The starting design was a 113-residue nanobody (VHH) against a Flavobacteriaceae protein containing a Phage-Barnase-EndoU-ColicinE5/D-RelE like nuclease 3 domain.

Target sequence: MNYFEEEHELDLVEDLFEYLDLDGPDKEQMYKLYGVFKKDMIDEPIFINKIQVAYDKRKSRHPLFKGKPVGFEHICTRESKHSKKRYFDPERTNKIHWIKPVIHFKEDARVRYFERVHANGKNQQYYWLHEKDYVVIIREITTNLQLVTAFKVDELEKPRFNNWYNDYKN

Starting design: DVQLVESGGGLVQPGGSLRLSCAASESIFSLDPLAWYRQGPGEQRELVAVIFSTGKTKYADSVKGRFTISRDNAKNMVYLLMSNLRPEDTAVYYCNRILYTPWGQGTQVTVSS

All structures and binding outcomes here were computational estimates, never measured. Numbering is sequential along each chain.

In CDR1, binder Leu31 lay against target Lys32, Gly35 and Val36. CDR2 faced the acidic target stretch from Glu14 to Glu18, where binder Lys56 and Lys58 formed salt bridges with Glu14. In CDR3, binder Arg97 paired with target Asp40, and binder Leu99 rested on target Pro101. The framework added Tyr37 and Leu47, which met target Glu9 and Leu12.

## Variant 1: T54S

T54S, in CDR2, ranked higher than the start and became the incumbent. Binder Thr54 had rested against target Phe17 and Glu18, whereas Ser54 hydrogen-bonded to Glu18 in a shifted pose. Losing the methyl group may have let the hydroxyl approach the carboxylate more easily.

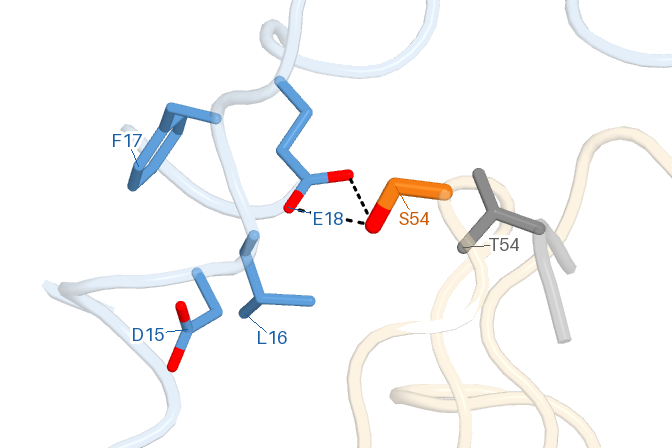
T54S beside target Asp15, Leu16, Phe17 and Glu18, with the old side chain gray, the new one orange and target residues blue. These views use one predicted model apiece and draw its polar contacts as dashes; the text goes by what most predictions agree on, which may be fewer bonds.

## Variant 2: D32R, K58R

Together, D32R and K58R were predicted to be severely damaging and were dropped. Asp32 in CDR1 had formed a salt bridge with target Lys39, as had Lys58 in CDR2 with target Glu14 and Asp15. The variant could not be placed reliably. Charge reversal beside Lys39 was a plausible cause, though neither mutation was isolated.

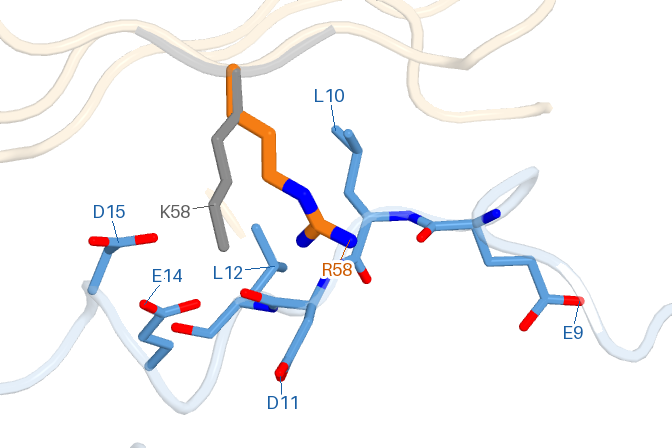
K58R overlaid on the incumbent's pose, near target Asp11, Glu14 and Asp15.

## Variant 3: L31I, Y100R

The pair L31I and Y100R ranked far lower, leaving the incumbent in place. Binder Leu31 had touched target Lys32 and Val36, and Tyr100 in CDR3 had lain against target Lys39 and Glu44. No dependable complex emerged. Either the altered branching or a new positive charge near Lys39 could have interfered.

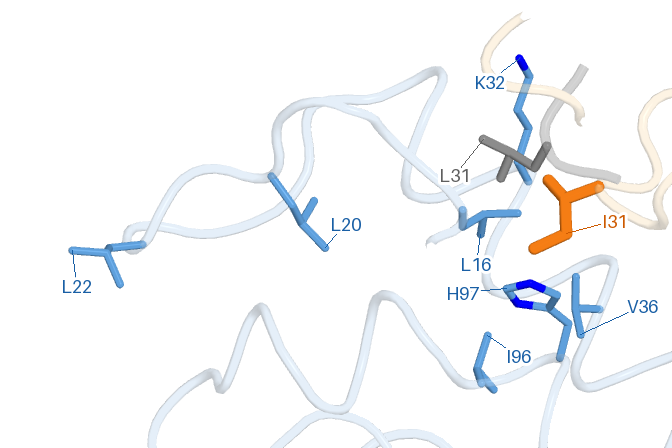
L31I among target Leu20, Leu22, Lys32 and Val36.

## Variant 4: D32K

With D32K alone, the nanobody was predicted to bind far worse, and the mutation was discarded. It replaced the salt-bridge partner of target Lys39 with another lysine, and the pose became uncertain. This suggested that exchanging attraction for repulsion here was enough to upset the interface.

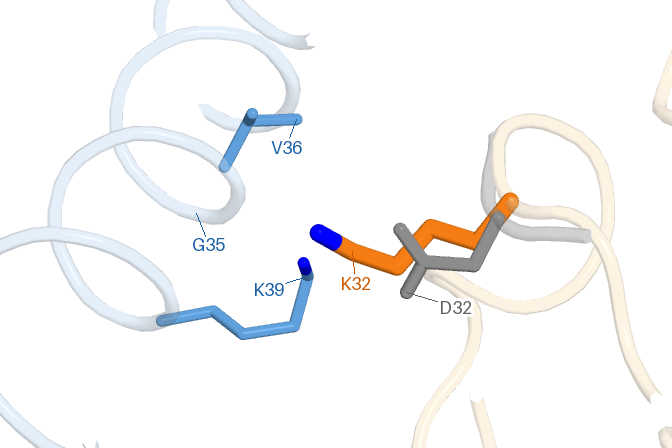
D32K overlaid on the incumbent's pose, beside target Gly35, Val36 and Lys39.

## Variant 5: D32E, S54N

D32E with S54N ranked far worse and was not kept. Binder Asp32 had paired with target Lys39, and binder Ser54 with target Glu18, but the variant had no convincing placement. Both mutations preserved charge while adding length, so geometry may have mattered at one or both sites.

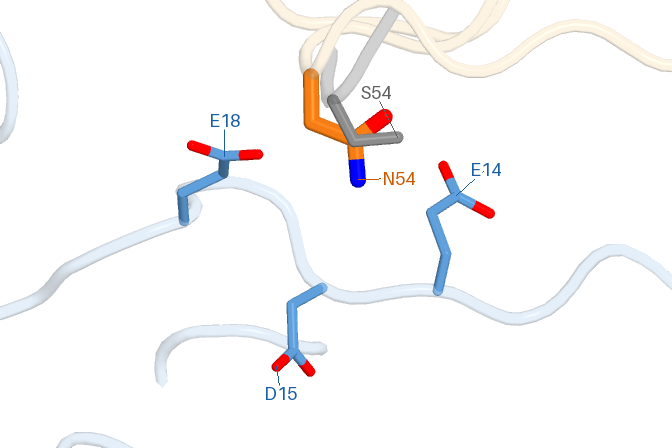
S54N near target Glu14, Asp15 and Glu18.

## Variant 6: S53N, K58R

The CDR2 mutations S53N and K58R were predicted to be advantageous, and both entered the incumbent. Binder Ser53 had lacked a steady partner, whereas Asn53 reached target Leu20. Binder Arg58 kept the salt bridge to target Asp15 and touched Leu10, giving up lysine's links to Glu14 and the Asp11 backbone. Elsewhere, binder Lys56 gained a salt bridge with target Glu18, and binder Ile28 met target Tyr31. The longer reach of either new side chain could have helped.

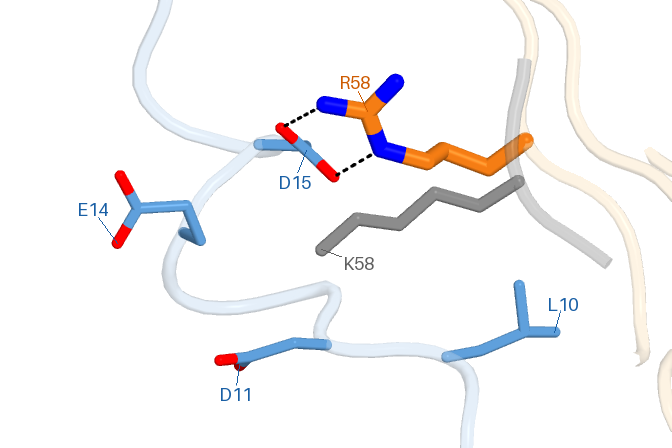
K58R with target Leu10, Asp11, Glu14 and Asp15.

## Variant 7: P33F

P33F, in CDR1, ranked far below the incumbent and was set aside. Binder Pro33 had sat against target Leu16, and no trustworthy pose remained without it. The phenyl ring may have been too bulky, or the loop may have needed proline's rigidity.

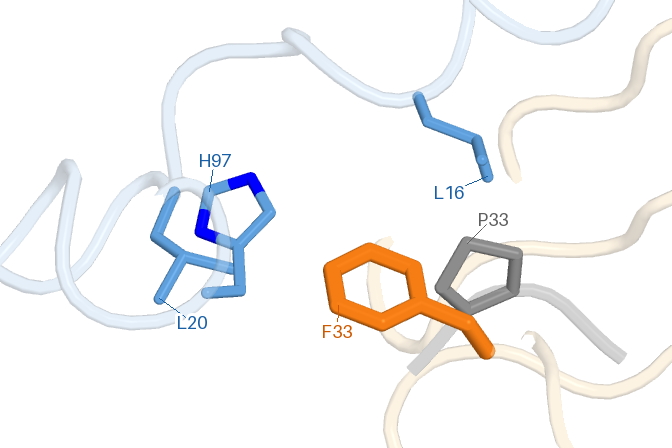
P33F near target Leu16, Leu20 and His97.

## Variant 8: L99F

L99F, in CDR3, was predicted to be tolerated, ranking about level, so the incumbent kept leucine. Binder Phe99 retained the contacts with target Pro101 and His104 and added Leu16 and Phe105. The site apparently had room for a larger hydrophobic group, but the extra contacts brought no evident benefit.

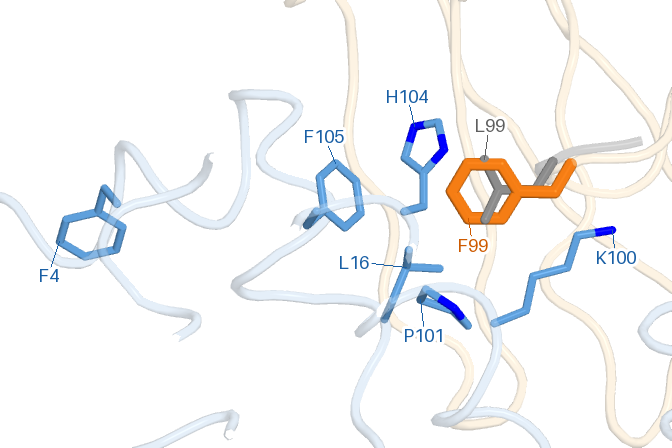
L99F among target Leu16, Pro101, His104 and Phe105.

## Variant 9: S54V, P102F

Combining S54V and P102F gave a lower rank, and neither was retained. Binder Val54, lacking a hydroxyl, lost the hydrogen bond to target Glu18. In CDR3, Phe102 touched target Glu44 as proline had and added a backbone hydrogen bond. That gain may have been outweighed by the loss at position 54 or by binder Ile28 leaving target Tyr31.

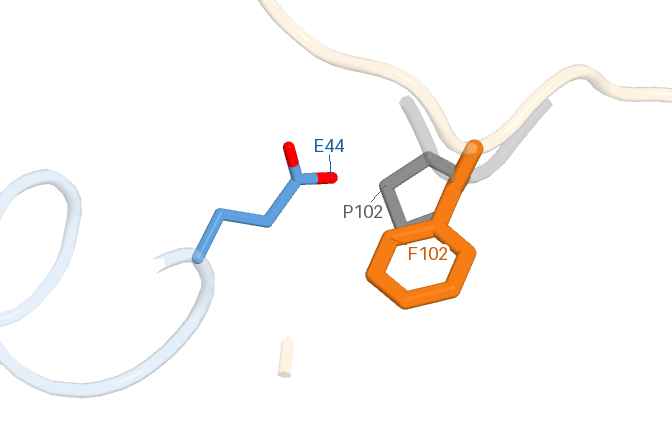
P102F beside target Glu44.

## Variant 10: S30R, D32E, I98Y

The variant carrying S30R, D32E and I98Y was predicted to bind far worse and was rejected. Binder Ser30 had grazed target Lys32, binder Asp32 had rested on target Lys39, and Ile98 in CDR3 had covered target Leu12 and Leu16. Without a reliable pose, repulsion at position 30 could not be distinguished from crowding at the other two.

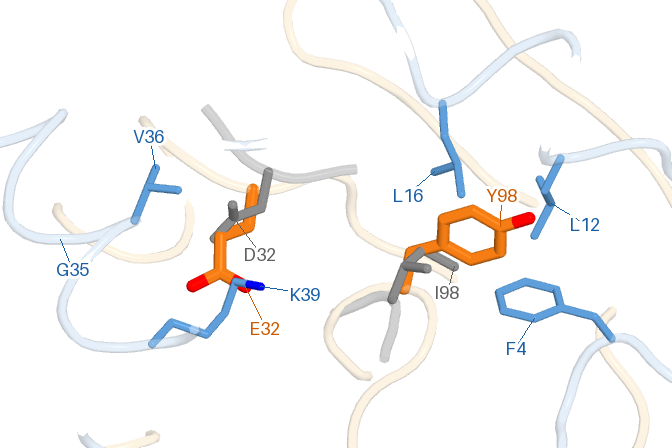
I98Y and D32E overlaid on the incumbent's pose, near target Leu12, Leu16, Val36 and Lys39.

## Variant 11: S54Y

S54Y was predicted to be strongly damaging, so serine stayed. Binder Ser54 had hydrogen-bonded to target Glu18, but the tyrosine variant found no settled placement. Tyrosine carries its hydroxyl beyond a large ring, probably too far out to do the same job.

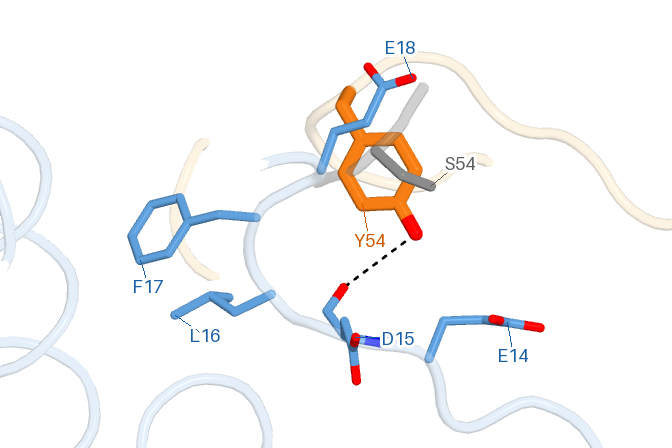
S54Y alongside target Glu14 through Glu18.

## Variant 12: S54T, T101E

S54T and T101E together ranked far worse, and the incumbent stood. Binder Ser54 had hydrogen-bonded to target Glu18, and Thr101 in CDR3 to target Glu44 through both backbone and side chain. Their replacements only brushed those partners, the pose moved, and binder Asn53 left target Leu20. Placing glutamate beside glutamate probably compounded the reversal of the first mutation.

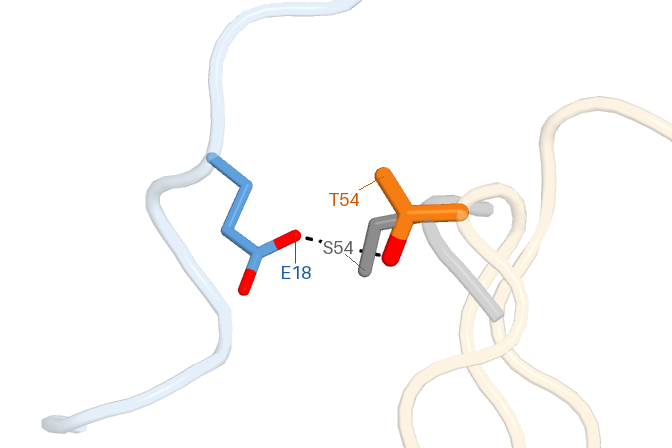
S54T next to target Glu18.

## Variant 13: I28K, S30R, Y59F

A far lower rank followed I28K, S30R and Y59F, and none was carried forward. Binder Ile28 had lain on target Tyr31 and Gly35, while binder Ser30 and Tyr59 had only skimmed target Lys32 and Leu10, respectively. The new pose was unresolved. Extra positive charge in CDR1 may have suited the lysine-bearing target helix poorly.

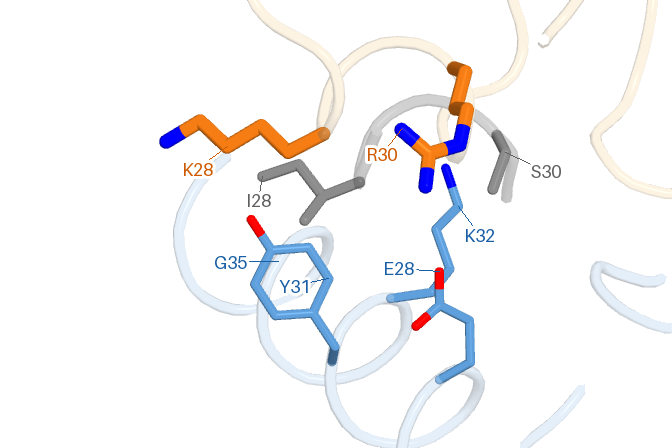
I28K and S30R near target Glu28, Tyr31, Lys32 and Gly35.

## Variant 14: N53V, I98E

N53V plus I98E was predicted to be highly damaging and was dropped. Binder Asn53 had contacted target Leu20, and binder Ile98 target Leu12 and Leu16. No credible complex was obtained. Burying a carboxylate against leucines would be costly, although Val53 may also have contributed.

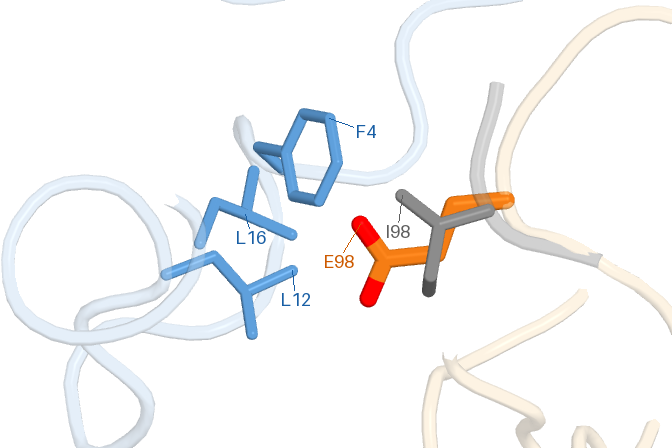
I98E overlaid on the incumbent's pose, by target Phe4, Leu12 and Leu16.

## Variant 15: L31Y, Y100S

With L31Y and Y100S, the design was predicted to bind better and became the incumbent. Binder Tyr31 kept leucine's contacts with target Leu20, Lys32, Leu33 and Val36 and extended to Leu22. Binder Ser100 traded tyrosine's packing against target Lys39 and Glu44 for a hydrogen bond to Glu44. Fuller hydrophobic coverage, the new bond or both may have helped, even though binder Ile28 lost contacts and binder Asp32 neared the like-charged target Asp40.

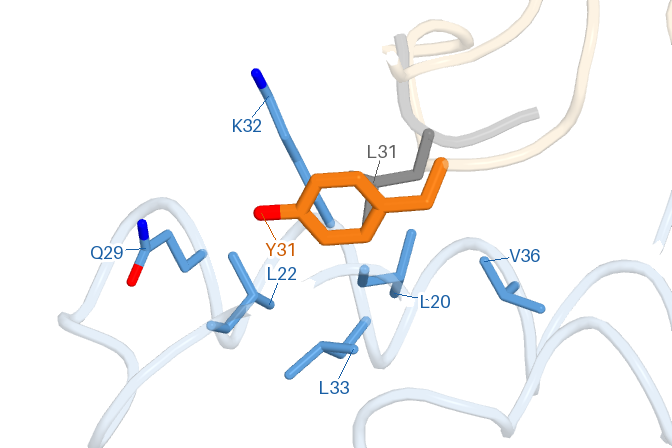
L31Y among target Leu20, Leu22, Lys32, Leu33 and Val36.

## Variant 16: Y31F, S54T

Y31F combined with S54T ranked far lower and was discarded. Binder Phe31 no longer reached target Leu22 or Leu33, binder Thr54 touched target Glu18 without serine's hydrogen bond, and the pose shifted. The tyrosine hydroxyl may have mattered, but threonine had already ranked below serine at position 54.

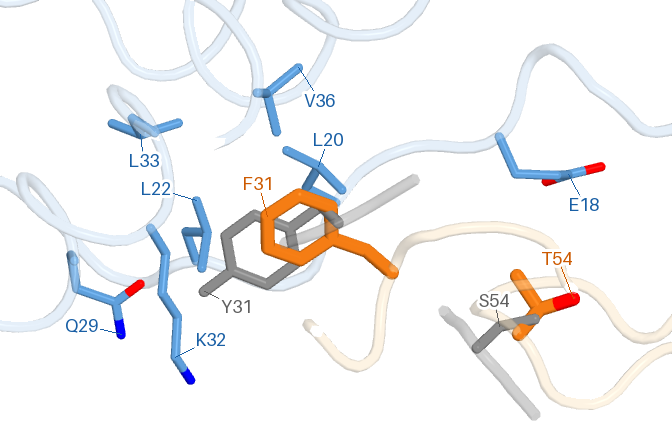
Y31F and S54T with target Glu18, Leu20, Leu22 and Leu33.

## Variant 17: S30T, R97V, P102R

S30T, R97V and P102R ranked better as a set, and all joined the incumbent. Binder Thr30 touched target Lys32 in place of Gly35. Binder Val97 stayed against target Lys39 but gave up the salt bridge arginine had by then formed with Glu44. Binder Arg102 kept proline's contact with target Glu44 and hydrogen-bonded to the Asp43 backbone. Binder Glu26, Ile28 and Phe29 also gained contacts along the target helix. Moving positive charge from beside Lys39 toward the acidic pair may have helped, though no mutation was tested alone.

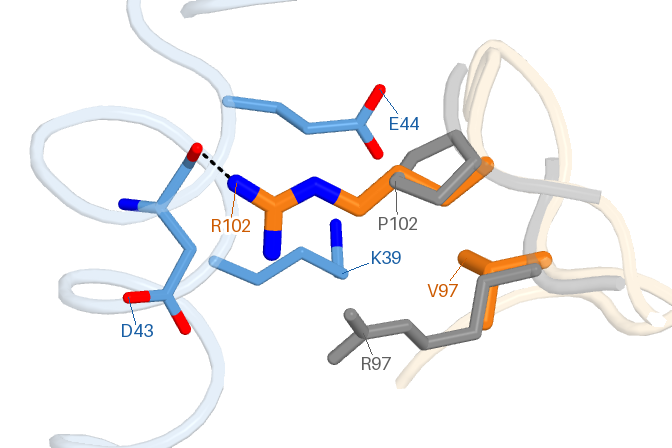
P102R and R97V near target Lys39, Asp43 and Glu44.

## Variant 18: Y31I, D32R

Y31I with D32R was predicted to bind worse, leaving the incumbent unchanged. Binder Ile31 fell short of target Leu22 and Leu33. Binder Arg32 formed a salt bridge with target Asp40 in place of aspartate's with Lys39, and binder Phe29 and Val97 also lost Lys39. Arginine could thus find a partner here, but apparently not one that offset the combined losses.

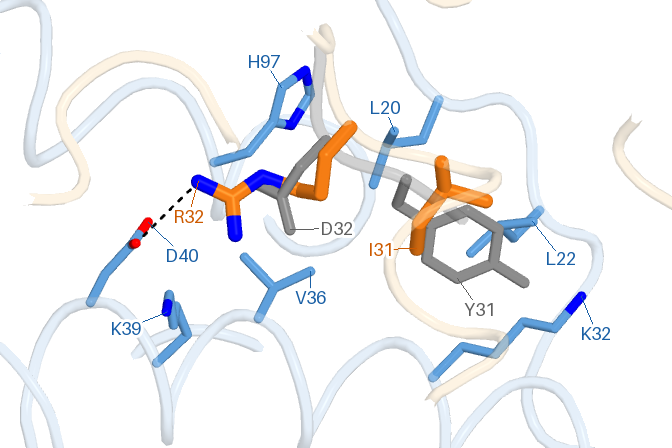
Y31I and D32R with target Leu20, Leu22, Val36, Lys39 and Asp40.

## The final design and the target's preferences

Variant 17 was the best overall, ranking far above the start with a confidently predicted interface. It carried S30T, L31Y, S53N, T54S, K58R, R97V, Y100S and P102R.

Final design: DVQLVESGGGLVQPGGSLRLSCAASESIFTYDPLAWYRQGPGEQRELVAVIFNSGKTRYADSVKGRFTISRDNAKNMVYLLMSNLRPEDTAVYYCNVILSTRWGQGTQVTVSS

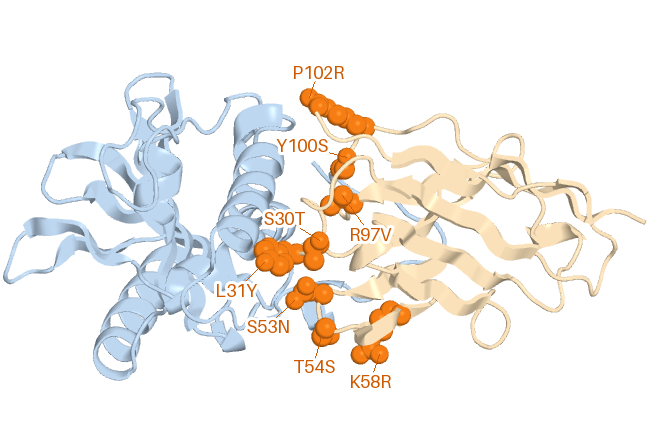
The final complex, with the target pale blue, the binder pale orange and side chains that differ from the start as orange spheres.

The predictions favored small hydroxyl residues facing the target's glutamates: binder Ser54 at Glu18, and binder Ser100 and Thr101 at Glu44. Positive charges sat beside acidic patches, with binder Lys56 and Arg58 at target Asp15 and binder Arg102 at target Asp43. The target's leucines were covered by binder Tyr31, Pro33, Leu47 and Ile98, while position 99 accepted leucine or phenylalanine. Opposite target Lys39, the favored residue at binder position 32 was a short, acidic aspartate.

Single mutations argued against lysine at binder position 32, phenylalanine at 33, and threonine or tyrosine at 54. Less directly, combined mutations suggested avoiding positive charge at 28 and 30, smaller replacements for Tyr31, and glutamate at 32, 98 or 101.